User: An arginine sits on a helix of my target, a few turns past a cluster of acidic residues. The target is YhbY, a ribosome assembly RNA-binding protein from Gammaproteobacteria, and the binder is a nanobody.

Target sequence: MSKYTNKQIRHLRSLAHERKPVVIIGDKGLTQGVVDEIKNALEIHELIKVKIRTEEREDRNEMINLITQRTGSTQVQLVGHIVTLFKRSKEAKIPLPKS

Starting nanobody: QWQLVESGGGLVQAGGSLRLSCTASGFTLSNFALGWYRQTAGNEREWVAVILRRGKTLYADSVKGRFTISRDNAKNTVYLQMNSLKPEDTAVYYCAANDYGTNGISWGQGTPVTVSS

Computed backbone of the complex, before any changes:
Amino acid sequence: MSKYTNKQIRHLRSLAHERKPVVIIGDKGLTQGVVDEIKNALEIHELIKVKIRTEEREDRNEMINLITQRTGSTQVQLVGHIVTLFKRSKEAKIPLPKS
Amino acid sequence: QWQLVESGGGLVQAGGSLRLSCTASGFTLSNFALGWYRQTAGNEREWVAVILRRGKTLYADSVKGRFTISRDNAKNTVYLQMNSLKPEDTAVYYCAANDYGTNGISWGQGTPVTVSS
Repeated sequence: MSKYTNKQIRHLRSLAHERKPVVIIGDKGLTQGVVDEIKNALEIHELIKVKIRTEEREDRNEMINLITQRTGSTQVQLVGHIVTLFKRSKEAKIPLPKS
Repeated sequence: QWQLVESGGGLVQAGGSLRLSCTASGFTLSNFALGWYRQTAGNEREWVAVILRRGKTLYADSVKGRFTISRDNAKNTVYLQMNSLKPEDTAVYYCAANDYGTNGISWGQGTPVTVSS
């Protein structure tokens, strides 16, 4: 979808530092209910963390790509099992640096 | 030309089974996460099942235990085995290949499934 500059990504990472995951993908895996929960959280907060309980890193990366495609979000960071996602809401609550 | 072509849809009685097939031409399915989606009139496409490149399968809660996604790389084909069908499973079913390089999805044209009670 859209691609943010390195400066914008670093800004989003700094804002996310102290946030806690708001969605956990656990035993039931990735479902439409989980996707809808992530969409709602992105509209409210724009910048969220999601914990993904998969053991294989390649599977985790593929699940993240599915999530971003279905939610219209961007992966900002992945640290272990926690991915940081960003999607500008209708209210554009988080300002981004210009360049 | 990259194409995905679904087949195997049709009319079936509740409790019955269907196997959907989706064959790719112009590209190799083994390099993609593959999925089945479905859509009823007036609604967004609903995620049904996905098989990741390493073989991990993911299912919507509504179909878990009844549907099985699989792939046959030699035939460049992905399948959806649908058992214990319910009228609620009535939809147009779409095959999808998730292209992480372009961050896009390649869609088939869909195959209708009707489950009568």

How do the two meet?

Expert: That arginine, target R70, hydrogen-bonds to Y37 of the nanobody's framework. The binder's CDR2 loop faces target E56, E58, D59 and E62, while CDR3 lies along target E62, N65, L66 and Q69. Numbering is sequential along each chain, with no antibody scheme. All structures and binding effects here are computed by a model, not measured. Each round is compared with the baseline, the best design so far.

User: Would L58->F help or hurt the interaction with the target?

Expert: Help, by prediction, and it enters the baseline. Leucine at this CDR2 position only grazes target L30 and M63. Phenylalanine rests against both and reaches target G29, so its broad ring probably fills this nonpolar patch better. Nearby, target D59 gains a salt bridge with binder R54 and loses its packing with binder K56.

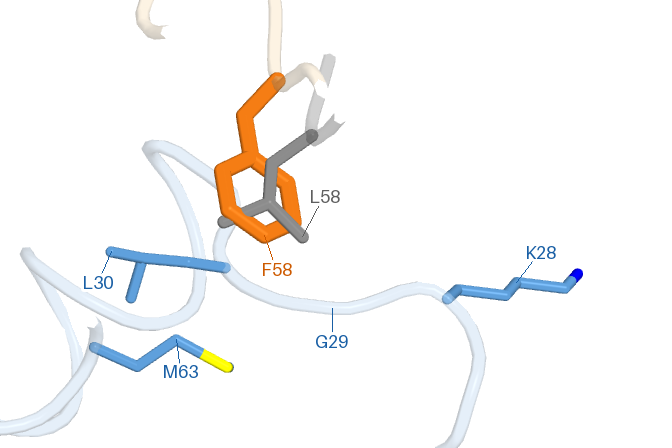
L58->F beside target G29, L30 and M63, with the old side chain gray, the new one orange and target residues blue. Dashes in these pictures mark polar contacts in a single prediction; the text follows the consensus of the predictions, so the two can differ.

User: How's binding affected by I105->E?

Expert: It isn't, really, in the prediction, so the baseline keeps isoleucine. This CDR3 residue trades packing against target Q69 for a salt bridge with target R70. Binder W47 also meets target V35, and binder N103 gains a backbone hydrogen bond with target Q69. The lost packing and the cost of stripping water from a charge may offset these gains.

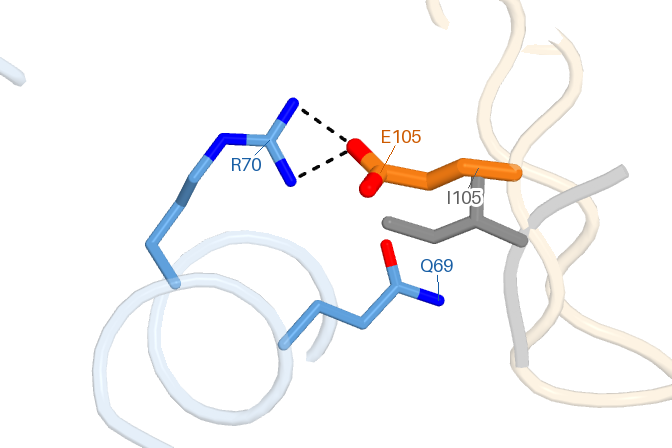
I105->E with target Q69 and R70.

User: Would the L52->R variant outcompete the baseline for the target?

Expert: No, it is predicted to lose by a wide margin. Binder L52, in CDR2, lies against target D59 and E62, and with arginine the model finds no reliable placement for the nanobody. The charge looks suitable for those acids, but the longer side chain may simply lack room.

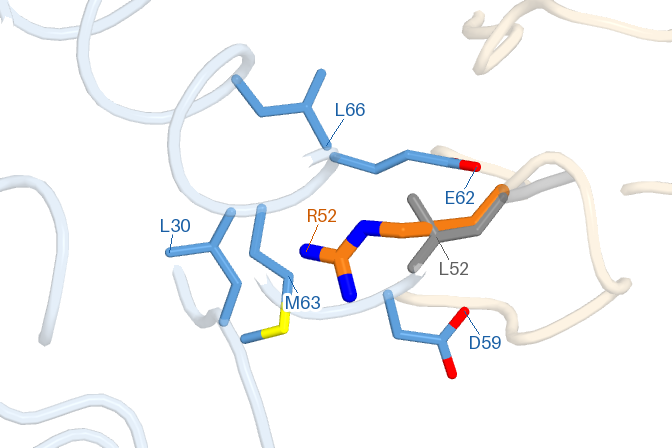
L52->R laid onto the earlier design's pose, among target D59, E62, M63 and L66.

User: How does F58->Y look for binding?

Expert: Poor; predicted binding deteriorates. Tyrosine keeps the ring's contacts with target G29 and M63 but loses the one with L30. Its added hydroxyl may shift the ring or sit uneasily on a nonpolar surface.

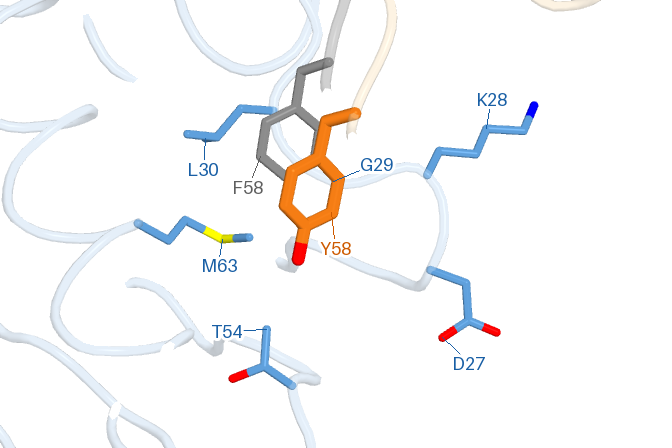
F58->Y near target K28, G29, L30 and M63.

User: Suppose R54->H were present. Would this nanobody become a poorer binder of the target?

Expert: Yes, a much poorer one, as modelled. Binder R54 in CDR2 lies along target E56, E58 and D59, forming salt bridges with E56 and D59. The histidine variant has no trustworthy bound structure. Being shorter and mostly uncharged, histidine presumably cannot stand in for those ion pairs.

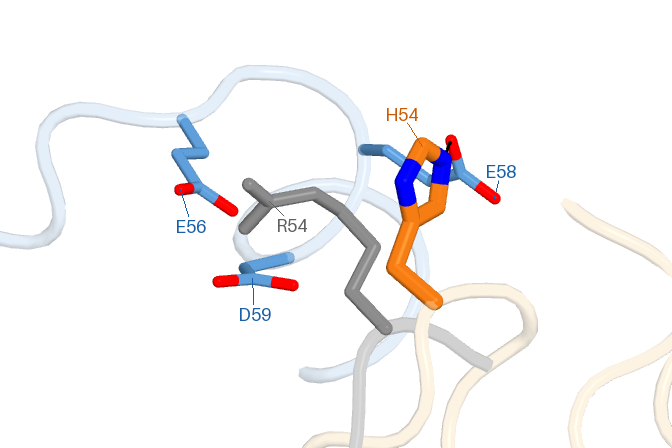
R54->H facing target E56, E58 and D59.

User: Would K56->E help or hurt?

Expert: Hurt, and badly, the prediction says. Binder K56 in CDR2 only brushes target D59, yet glutamate leaves the nanobody without a dependable docking position. So little contact is at stake that repulsion from the acidic patch is the likelier cause. Charge can matter even without close packing.

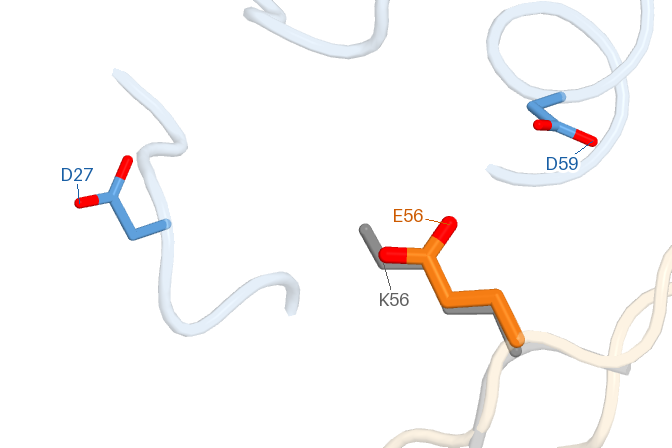
K56->E with target D27 and D59.

User: How's binding affected by Y100->V?

Expert: Positively, in the model, and the replacement is carried forward. Tyrosine in CDR3 touches target E62 and N65 and hydrogen-bonds to E62. Valine still touches E62 and makes a backbone hydrogen bond with N65. Binder N103 gains packing against target N65 and hydrogen bonds with Q69, although binder R54 loses its salt bridge to target D59. The smaller residue may let the loop settle closer to the helix.

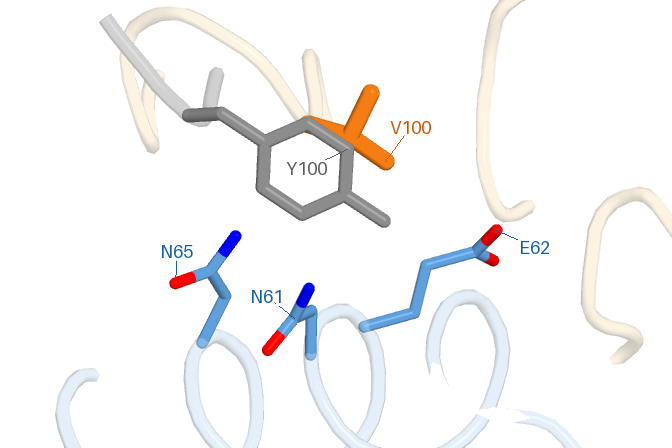
Y100->V alongside target N61, E62 and N65.

User: Would the R54->Y variant outcompete this baseline?

Expert: No, it is expected to fall far behind. Arginine still contacts target E56, E58 and D59 and pairs its charge with E56, whereas the tyrosine variant cannot be placed with confidence. Together with histidine, this suggests that a ring is no substitute for a long, positive side chain here.

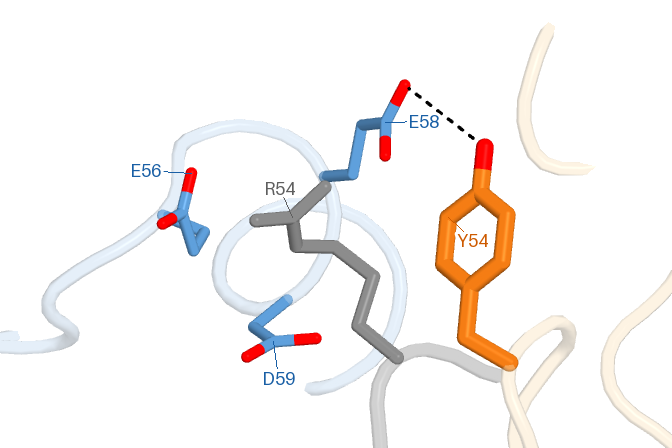
R54->Y opposite target E56, E58 and D59.

User: How does L52->I look for binding?

Expert: Very poor; computed binding drops sharply. Isoleucine contacts target D59 and E62 just as leucine does. Elsewhere, binder R53 loses its packing with target E58 and binder N103 a hydrogen bond to target Q69, while binder R54 regains its salt bridge to target D59. These shifts hardly explain so large a fall, though branching closer to the backbone may strain the fit.

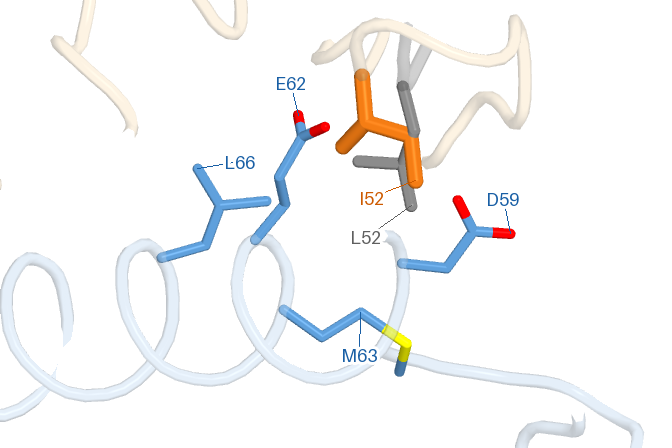
L52->I among target D59, E62, M63 and L66.

User: Suppose F58->V were present. Would the nanobody become a poorer binder?

Expert: Yes, a far poorer one, by prediction. Valine only skims target L30 and M63 and misses G29, apparently too short to cover the patch as phenylalanine does. Target L66 meets binder V50 in place of binder N98, and binder N103 stops packing against target Q69.

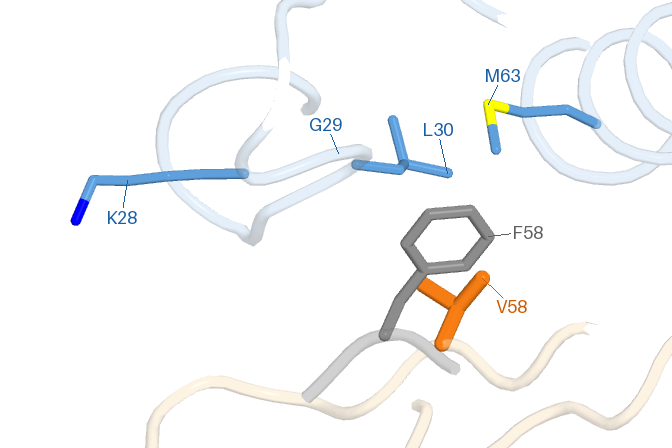
F58->V beside target G29, L30 and M63.

User: Would R53->I help or hurt the interaction?

Expert: Hurt, according to the model. Isoleucine at this CDR2 position keeps the packing and backbone hydrogen bond with target E62, but gives up the salt bridges to target E58 and E62 and the packing against E58. Binder N103 also loses contacts with target N65 and Q69. Removing a positive charge beside the acids probably contributes.

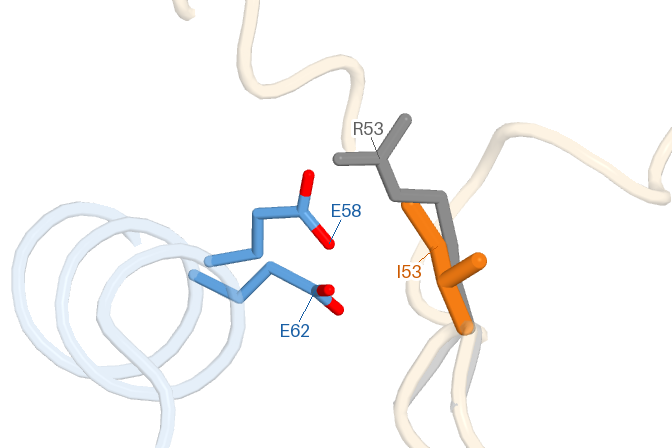
R53->I with target E58 and E62.

User: How's binding affected by N103->S?

Expert: Hardly at all, as computed, and asparagine stays. In CDR3 it rests against target N65 and Q69 and hydrogen-bonds to Q69. Serine retains the backbone hydrogen bond with Q69 and exchanges the other contacts for a hydrogen bond to N65. Either small polar residue seems to suit this surface.

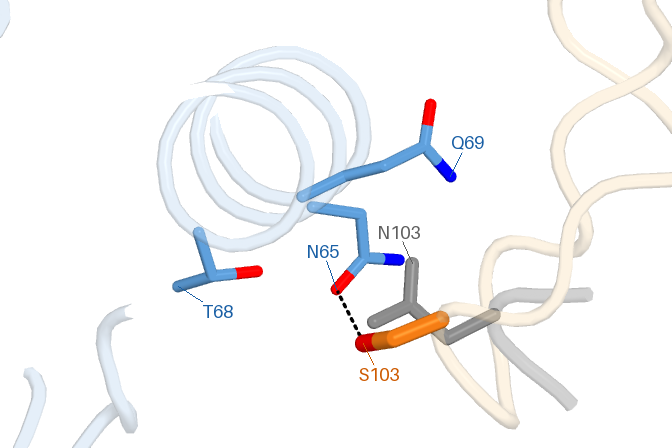
N103->S near target N65, T68 and Q69.

User: Would the G104->P variant outcompete the baseline?

Expert: No, the prediction is that it would lose. Proline presses against target Q69, which this CDR3 glycine scarcely reaches. However, binder V100 and N103 lose their backbone hydrogen bonds with target N65 and Q69 respectively, and N103 no longer packs against N65. Proline's rigid ring plausibly bends the loop out of the shape those bonds need.

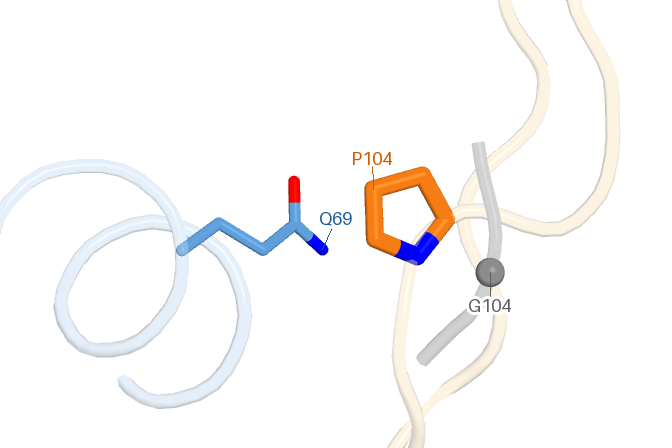
G104->P next to target Q69.

User: How does L52->R look on the present baseline, with binder V100 in place?

Expert: Very poor; modelled binding deteriorates steeply again. Leucine's fit against target D59 and E62 gives way to a complex with no reliable arrangement. The change in CDR3 does not appear to make arginine any easier to accommodate.

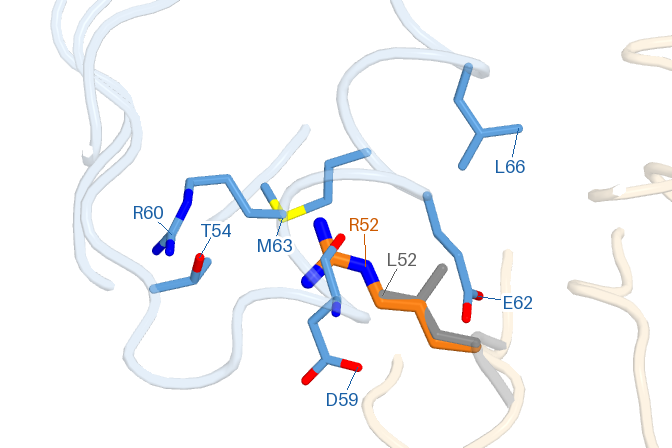
L52->R superimposed on the earlier design's pose, with target D59, E62, M63 and L66.

User: Suppose N98->H were present. Would the nanobody become a poorer binder?

Expert: No, it is predicted to be about as good as before, and the baseline stands. Both residues at this CDR3 position touch target L66 and hydrogen-bond to target Q69, which may be why they perform alike. Binder V100 picks up packing with target N65, while binder N103 loses its packing with target N65 and Q69.

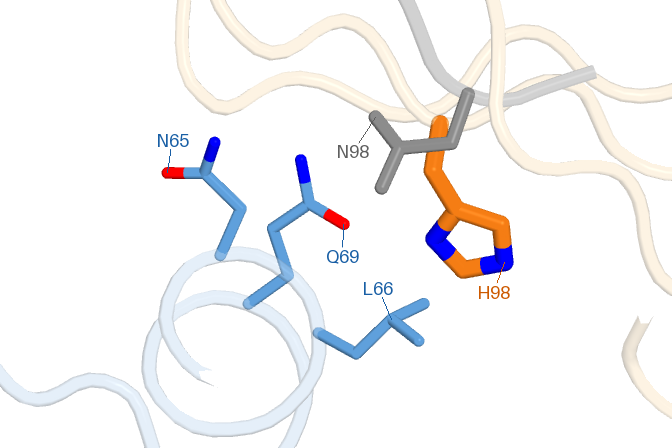
N98->H beside target N65, L66 and Q69.

User: Would I105->E help or hurt on the present baseline?

Expert: Help, by a large predicted margin, and it joins the baseline. Glutamate now keeps isoleucine's packing against target Q69 while adding a salt bridge to target R70. That arginine also gains a hydrogen bond from binder Y37 and packing from binder W107, though binder R53 loses its packing with target E58 and its salt bridge to target E62.

The same replacement is neutral in the second round, and the two baselines differ only by Y100->V. Valine may position CDR3 so that glutamate can engage target Q69 and R70 together.

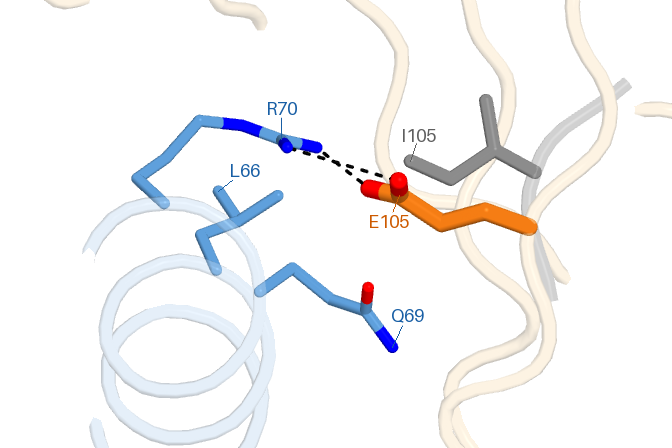
I105->E with target L66, Q69 and R70.

User: How's binding affected by N31->S?

Expert: It isn't, really, in the model, so the replacement is not kept. Neither residue at this CDR1 position makes a lasting contact with the target. A backbone hydrogen bond appears between binder W47 and target Q32, without evident benefit.

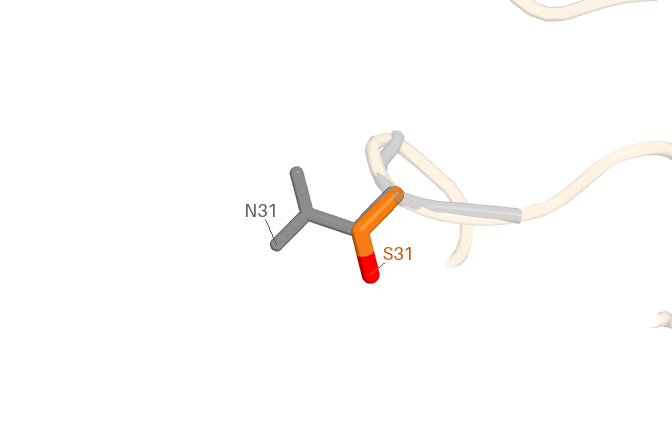
N31->S, with no target residue close enough to be drawn.

User: Would the V100->L variant outcompete the baseline?

Expert: No, it is expected to lose heavily. Leucine lies against target E62 and N65 but lacks valine's backbone hydrogen bond with N65. Binder N103 loses a hydrogen bond to target T68, while binder R54 gains packing with target D59. Tyrosine lacks that backbone bond too, so larger side chains may hold the loop off the helix.

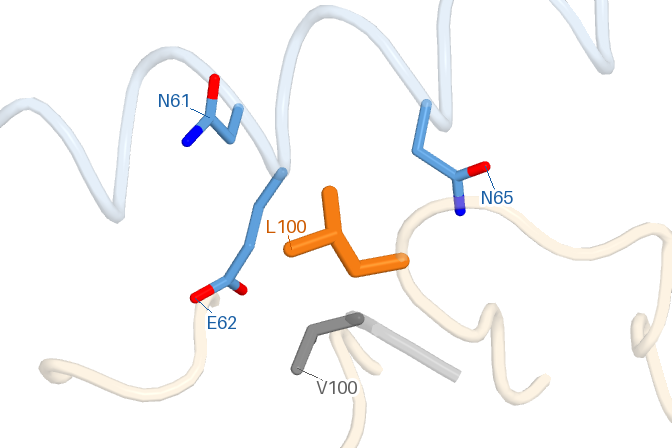
V100->L alongside target N61, E62 and N65.

User: Which design comes out best overall?

Expert: The one carrying L58->F + Y100->V + I105->E. It is predicted to bind far better than the start, and its interface is modelled with confidence.

Its sequence: QWQLVESGGGLVQAGGSLRLSCTASGFTLSNFALGWYRQTAGNEREWVAVILRRGKTFYADSVKGRFTISRDNAKNTVYLQMNSLKPEDTAVYYCAANDVGTNGESWGQGTPVTVSS

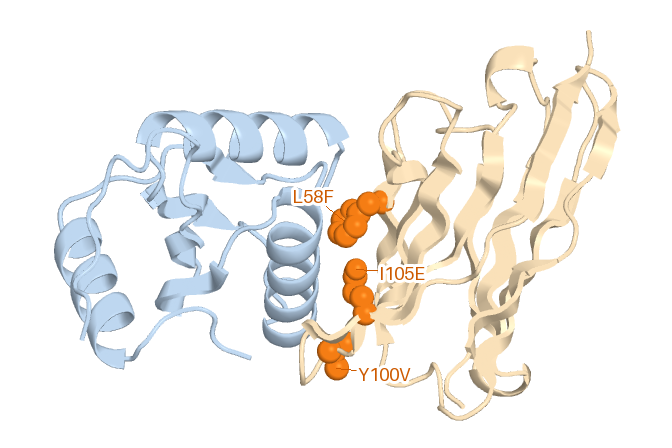
The whole final complex, with the target pale blue, the binder pale orange and the side chains that differ from the start as orange spheres.

User: What does this target want from a binder?

Expert: The predictions favor opposite charges at the two ends of the site. Target R70 is best met by binder E105, in the company of V100, with framework Y37 and W107 around it. The acidic cluster favors a positive CDR2, with arginines at binder positions 53 and 54 and lysine at 56.

Elsewhere they favor a close match in shape: binder F58 over target G29, L30 and M63, binder W47 beside it on L30, and binder L52 against target D59 and E62. Along target N65 to Q69, they favor a CDR3 with compact V100 and flexible G104, which appear to allow backbone hydrogen bonds. Binder positions 98 and 103 tolerate histidine and serine respectively.

The binder replacements to avoid, by these predictions, are arginine or isoleucine at 52, isoleucine at 53, rings at 54, a negative charge at 56, tyrosine or smaller aliphatic residues at 58, bulkier residues at 100 and proline at 104.